Target, an acyl-CoA thioesterase from Alphaproteobacteria: MSQSPTEHNTPHKPAHKPPHKPRHKPRAKTRDAFRHFVACDTRWRDNDRYGHLNNAIYYELFDSAINQLLLENDLLDFASGAHVFLVASSGCDYFSELAYPQKLEVGLAITRLGNSSVTYDLGLFKQGADTAAANGFFVHVHVARDGYRPSPITDKGRAVFGNLLVTNSPA

Starting minibinder, 65 residues: GYLRTRIRLTRRDGRWVFIVRVYLDGRLRSERVYPAEDGYYIRLTVRYVDRDGRERTVDVFLRLR

The predicted pose of the binder on its target:
């Protein structure tokens, strides 16, 4: 095995992965990037020891907003569902601090609707603010509960997600 | 500085795993691989120093469901 002079990882020197570092600083999205908003609250326990919202809570708020949309539209069969939405990928970019007891909203839009997959774009906003404090994404794959085989999104699901789909046409 | 976190679910050796990455100012600071089992969620804690000199942590958790 080739012994690279770069020693980033212990098992062997990684010469195989290109050093794709996202040096680009993302810009926080504004409310007009989103089609649906869900009010959310924070709790005293959501703050870390420095008085700011724990970064893990951002993921929980995003996940809850998505699941609320699904439940409200009967797209999540809680009682006997043969299918689930599996989280294949997710991420969060953090721009500014939030804290209890601020009132928050999650903005939600769909950026891709595939045969079995859907991508949510998300923003976490302080009430009254136009610029997101954080932006996130979730990629869901509609799968059979047993074995996680991809399954087409239902016609009802396509209608609901389609109403939230944003077009990113070049200007 | 800006913080980014990324999570991906993938299959390895017949098992589901989460790959969790944390970036600060575009640089990879942490990469961990966690088993993804029913009823569990992952907690990855990464410490970093923000622009004000304060030590901060990021926790990431996800359920497979």
């Amino acid at each position: 095995m080739s012994q690279s002079p770069t020693e980033h990882n212990t098992p062997h020197k990684p010469a195989h992965k290109p050093p794709h570092k996202p040096r680009h600083k993302p810009r926080a999205k504004t409310r007009d990037a989103f089609r649906h908003f869900v009010a959310c609250d924070t709790r005293w326990r959501d703050n870390d020891r420095y008085g700011h919202l724990n970064n893990a809570i951002y993921y929980e708020l995003f996940d809850s907003a998505i699941n609320q949309l699904l439940l409200e539209n009967d797209l999540l069969d809680f009682a006997s569902g043969a299918h689930v939405f599996l989280v294949a990928s997710s991420g969060c970019d953090y721009f500014s601090e939030l804290a209890y007891p601020q009132k928050l909203e999650v903005g939600l839009a769909i950026t891709r609707l595939g045969n079995s997959s859907v991508t949510y774009d998300l923003g976490l906003f302080k009430q009254g603010a136009d610029t997101a404090a954080a932006n996130g994404f979730f990629v869901h794959v509609h799968v059979a509960r047993d074995g996680y085989r991809p399954s087409p999104i239902t016609d009802k699901g396509r209608a609901v997600f389609g109403n939230l789909l944003v077009t990113n046409s070049p200007a | 500085g800006y913080l980014r976190t990324r999570i991906r679910l993938t299959r390895r050796d017949g098992r589901w795993v989460f790959i969790v990455r944390v970036y600060l100012d575009g640089r990879l600071r942490s990469e961990r691989v966690y088993p993804a089992e029913d009823g569990y969620y992952i907690r990855l804690t990464v410490r970093y120093v923000d622009r004000d000199g304060r030590e901060r942590t990021v926790d990431v958790f996800l359920r497979l469901r």

The site comprises the target's strand from Val84 to Tyr94, a helix bearing Ala56, Tyr59 and Glu60, and loops carrying Pro26, Phe95 and Tyr148. The binder's first strand pairs with that target strand, while its fifth meets the helix. All structures and binding effects here are computed, not measured. Each mutant is built on, and compared with, the incumbent, the best design so far.

## Mutant 1

Do E55I and R65G strengthen the binder's hold?

Result: No, predicted binding stays roughly where it was, and neither is kept. Ile55, in the fifth strand, loses a backbone hydrogen bond to target Tyr50, while binder position 65 only grazes the target either way. Both seem peripheral in this design.

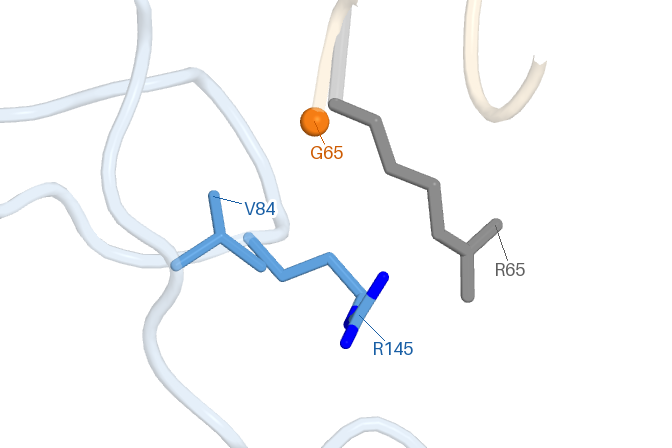
R65G near target Val84 and Arg145, with the old side chain gray, the new orange and target residues blue. Throughout, dashed lines are the polar contacts of just the one model drawn; some don't hold up in repeat predictions, and the text doesn't count them.

## Mutant 2

With Y2L, how would the binder fare?

Result: Likely better, and this becomes the incumbent. In the binder's opening loop, Tyr2 hydrogen-bonds to the backbone of target Arg23 and His24 and rests against Lys25 and Pro26. Leucine gives up those bonds and settles against target Pro26 and Phe95, nonpolar rings that probably suit a greasy side chain.

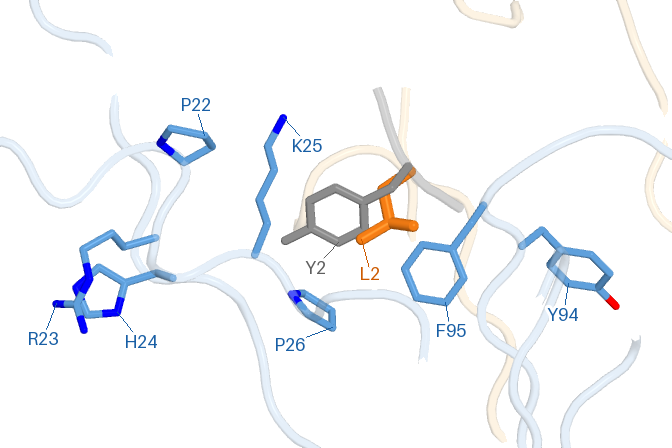
Y2L beside target residues Pro22 to Pro26, Tyr94 and Phe95.

## Mutant 3

Should I expect L2Q and R21E to boost binding?

Result: No, expect a decline. Gln2 trades the packing against target Pro26 and Phe95 for a hydrogen bond to the backbone of target Tyr94. Binder position 21 makes no lasting contact either way, so the lost nonpolar packing is the likelier cause.

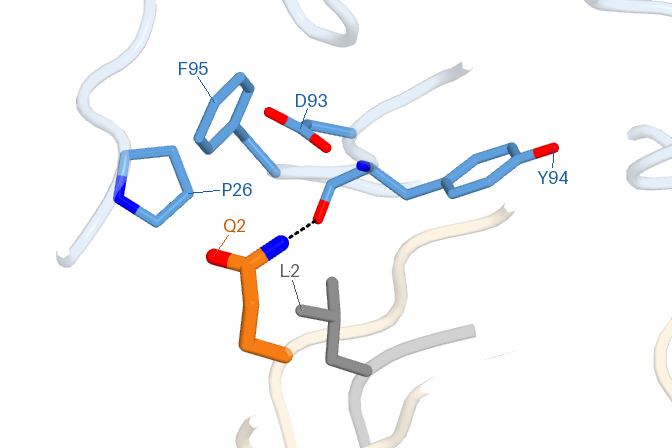
L2Q with target Pro26, Asp93, Tyr94 and Phe95.

## Mutant 4

Is the interaction likely to be reinforced by L2K and E55M?

Result: No, it is likely undermined. Lys2 leaves the target's Pro26 and Phe95 and only brushes Tyr94. Met55 makes a backbone hydrogen bond to target Tyr50, and the binder shifts. Again, a polar replacement for Leu2 seems costly.

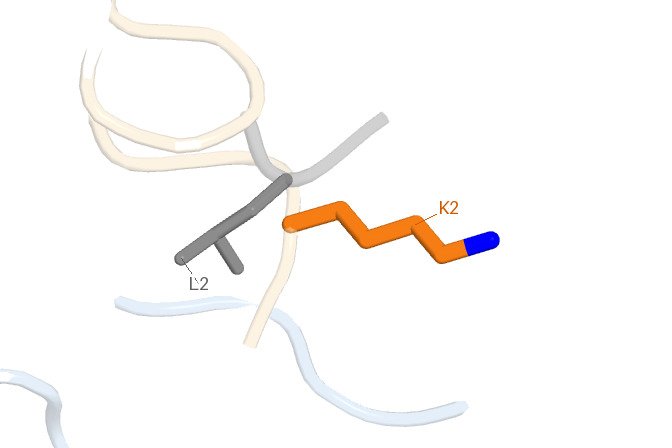
L2K, with the old binder laid onto the new pose.

## Mutant 5

With R6L and F61I, would the binder lose grip?

Result: Yes, its grip is predicted to loosen. In the first strand, Leu6 still touches target Phe137 but cannot form arginine's salt bridge to target Asp93. In the fifth, the smaller Ile61 keeps target Ala56 but loses Glu60. Either loss could be responsible.

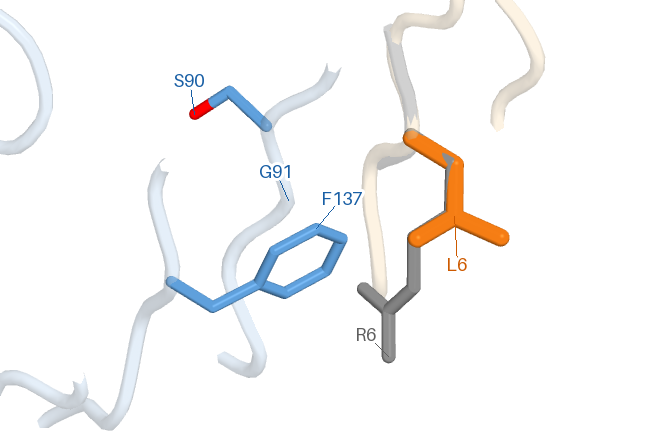
R6L near target Ser90, Gly91 and Phe137, with the old binder laid onto the new pose.

## Mutant 6

Do L9E and V60T strengthen the binder's hold?

Result: No, predicted binding gets much weaker. Glu9 keeps the first strand's backbone bond to target Ala88 but no longer packs against it. Thr60, though shaped like valine, all but loses target Tyr59, and the pose moves. Both put polar groups on nonpolar surfaces, which probably explains the drop.

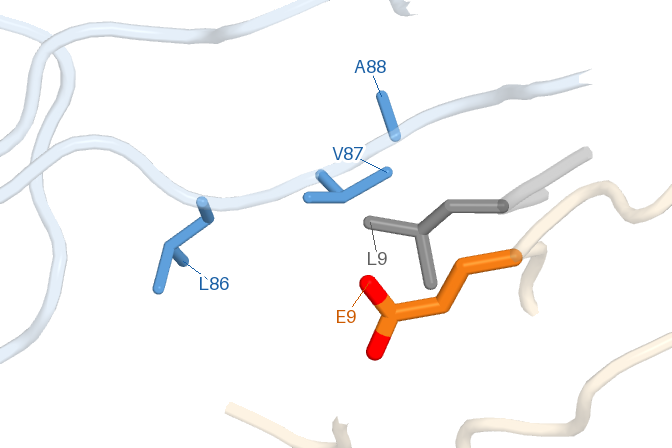
L9E beside target Leu86, Val87 and Ala88.

## Mutant 7

With V60Q and R65L, how would the binder fare?

Result: Likely far worse. Gln60 abandons target Tyr59, and the binder is displaced. The terminal Arg65, which in this incumbent hydrogen-bonds to target Tyr148, becomes a leucine lying against target Leu86. Both polar replacements for Val60 accompany large losses, though neither is tested alone.

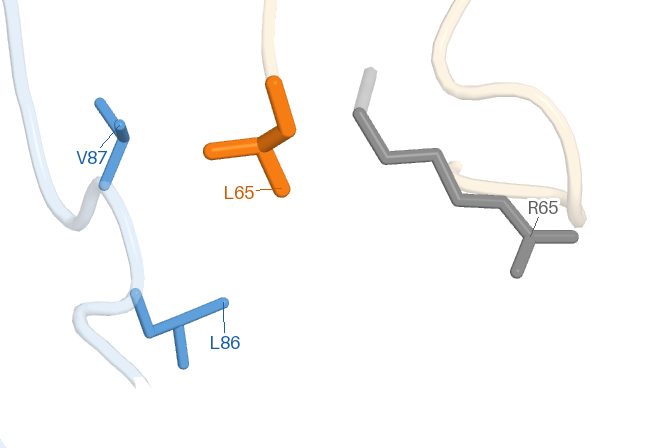
R65L near target Leu86 and Val87, with the old binder laid onto the new pose.

## Mutant 8

Should I expect R4H and R56I to boost binding?

Result: No, expect a decline. His4, in the first strand, reduces a salt bridge with target Asp93 to a hydrogen bond. Ile56, in the fifth, loses arginine's contact with target Tyr50, and the pose changes. Weaker charge pairing may contribute.

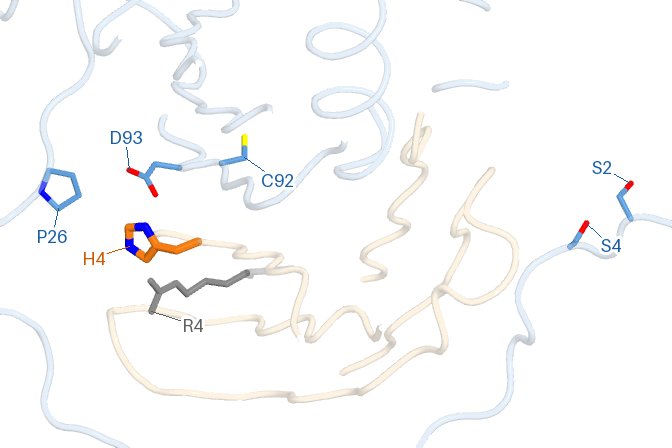
R4H with target Pro26, Cys92 and Asp93.

## Mutant 9

Is the interaction likely to be reinforced by R63K and L64M?

Result: Yes, it is likely reinforced, and both join the incumbent. In the binder's tail, Lys63 is as marginal a contact as the arginine. Leu64 only skims the target, whereas Met64 packs against target Leu86 and Tyr148 and pairs its backbone with Val87. Methionine's flexible reach plausibly helps, though its effect is not isolated.

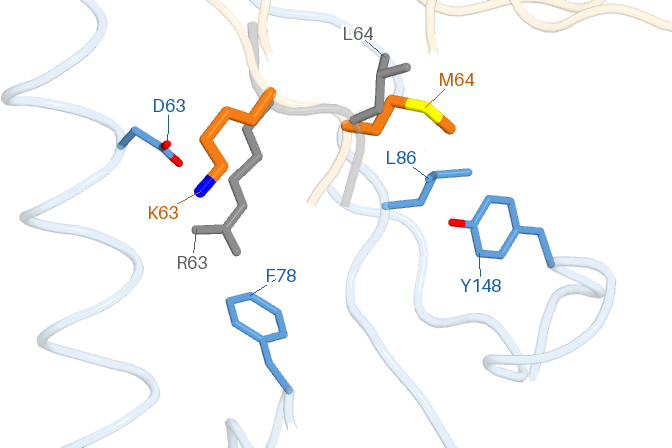
L64M and R63K with target Asp63, Phe78, Leu86 and Tyr148.

## Mutant 10

With L9F and G26L, would the binder lose grip?

Result: Yes, its predicted grip loosens drastically, and the complex cannot be modelled with confidence. Leu9 fits against target Leu86, Val87 and Ala88, where a ring may be too bulky. Binder Gly26 has no regular target contact, but replacing a loop glycine could strain the fold.

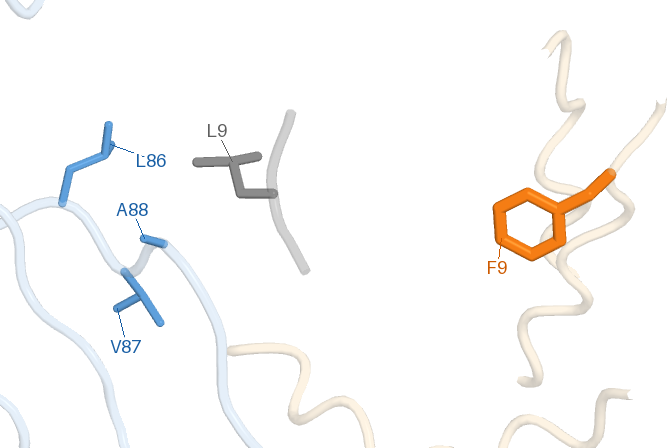
L9F by target Leu86, Val87 and Ala88, with the mutant laid onto the earlier pose.

## Mutant 11

Do I7R and L9I strengthen the binder's hold?

Result: No, predicted binding gets much weaker. Arg7 preserves the first strand's contact with target Tyr59 but brings a charge to that ring. Ile9 retains target Ala88 yet loses Leu86 and Val87, and the binder shifts. Leucine's shape may matter as much as its greasiness.

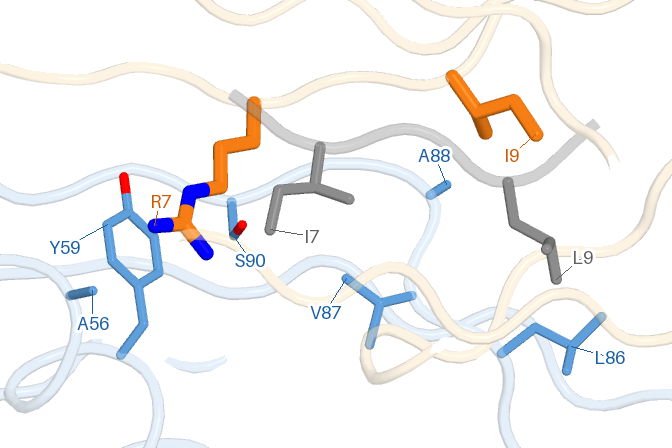
I7R and L9I with target Tyr59, Leu86, Val87, Ala88 and Ser90.

## Mutant 12

With R21A and Y23F, how would the binder fare?

Result: Likely better, so both are carried forward. Neither second-strand position touches the target steadily, before or after, so their own contacts do not explain the gain. Elsewhere, binder Lys63 forms a salt bridge with target Asp63, perhaps through a subtle resettling.

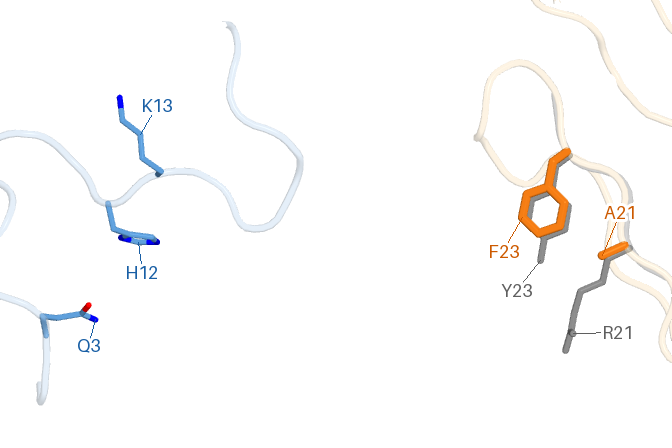
Y23F and R21A with target Gln3, His12 and Lys13.

## Mutant 13

Should I expect L28F and F61L to boost binding?

Result: No, expect a decline. Binder position 28, in the third strand, stays clear of the target. Leu61 keeps target Glu60 but swaps Tyr59 for Ala56 as the pose moves. These contacts do not reveal which mutation is responsible.

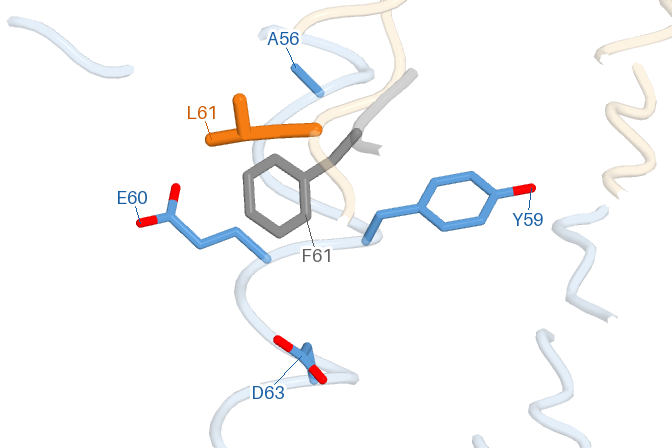
F61L with target Ala56, Tyr59, Glu60 and Asp63.

## Mutant 14

Is the interaction likely to be reinforced by G1S and F61L?

Result: No, it is likely left as is, and the incumbent stands. Ser1, like glycine, has no lasting target contact. Leu61 covers target Tyr59 and Glu60 as phenylalanine does, suggesting that the ring is dispensable and that L28F caused the previous decline.

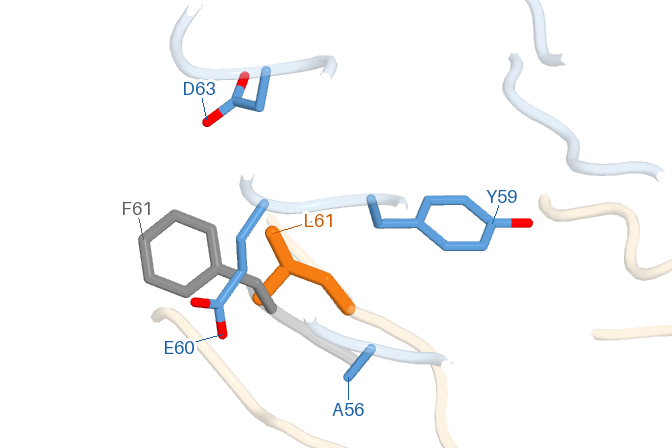
F61L beside target Ala56, Tyr59, Glu60 and Asp63.

## Mutant 15

With L28F and D38P, would the binder lose grip?

Result: Yes, its grip is predicted to loosen sharply. Phe28 merely brushes target Pro11. Pro38, in a binder loop, touches target Tyr148 but cannot make aspartate's hydrogen bond to it, and the pose shifts. With L28F present, proline's share is unclear.

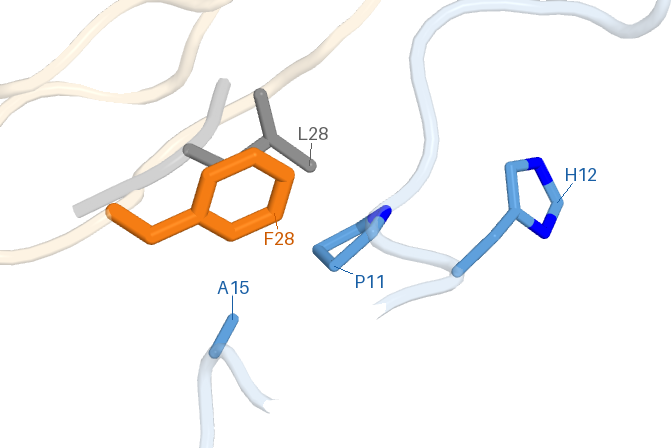
L28F near target Pro11, His12 and Ala15.

## Mutant 16

Do R6K and D59Q strengthen the binder's hold?

Result: No, predicted binding gets much weaker. Gln59, in the fifth strand, keeps aspartate's contacts with target Asn54 and Ala56. Lys6 remains positive but loses the salt bridge to target Asp93, as Leu6 does. Arginine's reach and forked tip may be needed, though D59Q could also contribute.

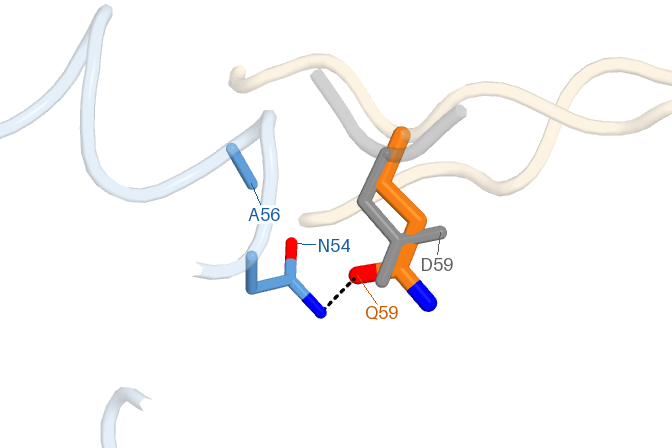
D59Q with target Asn54 and Ala56.

## Mutant 17

With L28F alone, how would the binder fare?

Result: Likely far worse. Neither side chain holds a target contact, yet binder Trp16 loses target Leu86 and binder Arg43 loses target Ala56, while other contacts form. The cost is probably indirect, perhaps from the ring disturbing the binder's own packing.

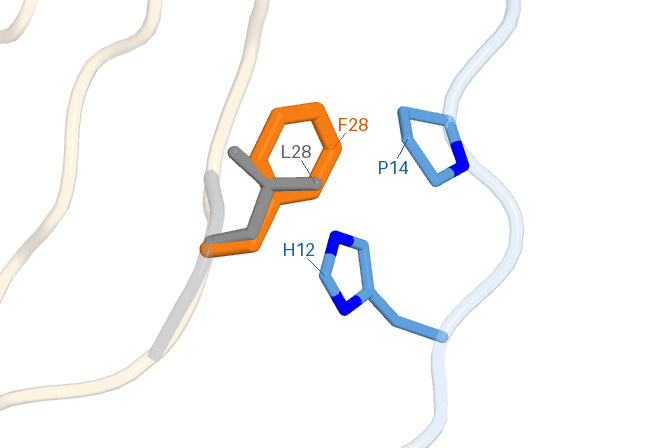
L28F near target His12 and Pro14.

## What the target wants

The best design is mutant 12, carrying Y2L, R21A, Y23F, R63K and L64M. Its interface is modelled confidently, and it is predicted to bind far better than the start.

Final sequence: GLLRTRIRLTRRDGRWVFIVAVFLDGRLRSERVYPAEDGYYIRLTVRYVDRDGRERTVDVFLKMR

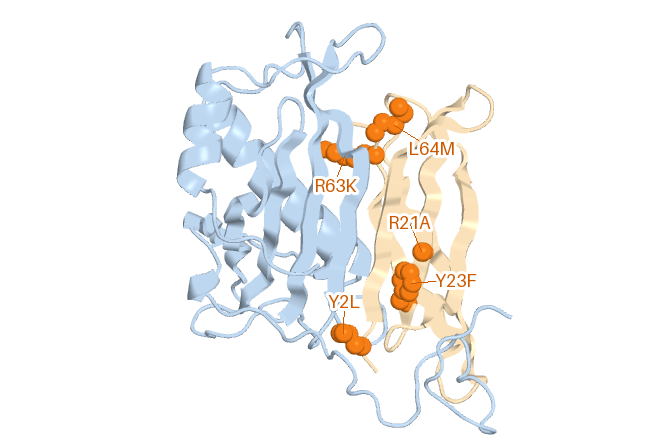
The final complex, with the target pale blue, the binder pale orange and side chains that differ from the start as orange spheres.

The predictions favor a binder whose residues 3, 5, 7 and 9 pair their backbones with target Tyr94, Cys92, Ser90 and Ala88. Around that seam they favor nonpolar side chains: Leu2 against target Pro26 and Phe95, Leu9 against Val87 and Ala88, Met64 against Tyr148, and Ile7, Val60 and either Phe61 or Leu61 against Tyr59. They also favor binder Arg4 and Arg6 opposite target Asp93, and Lys63 opposite target Asp63. Most of these preferences are inferred from paired mutations.

They disfavor polar replacements at binder positions 2 and 60, charge at 7, exchanging Leu9 or Arg6 even for close relatives, and phenylalanine at 28, which is costly without any steady contact with the target.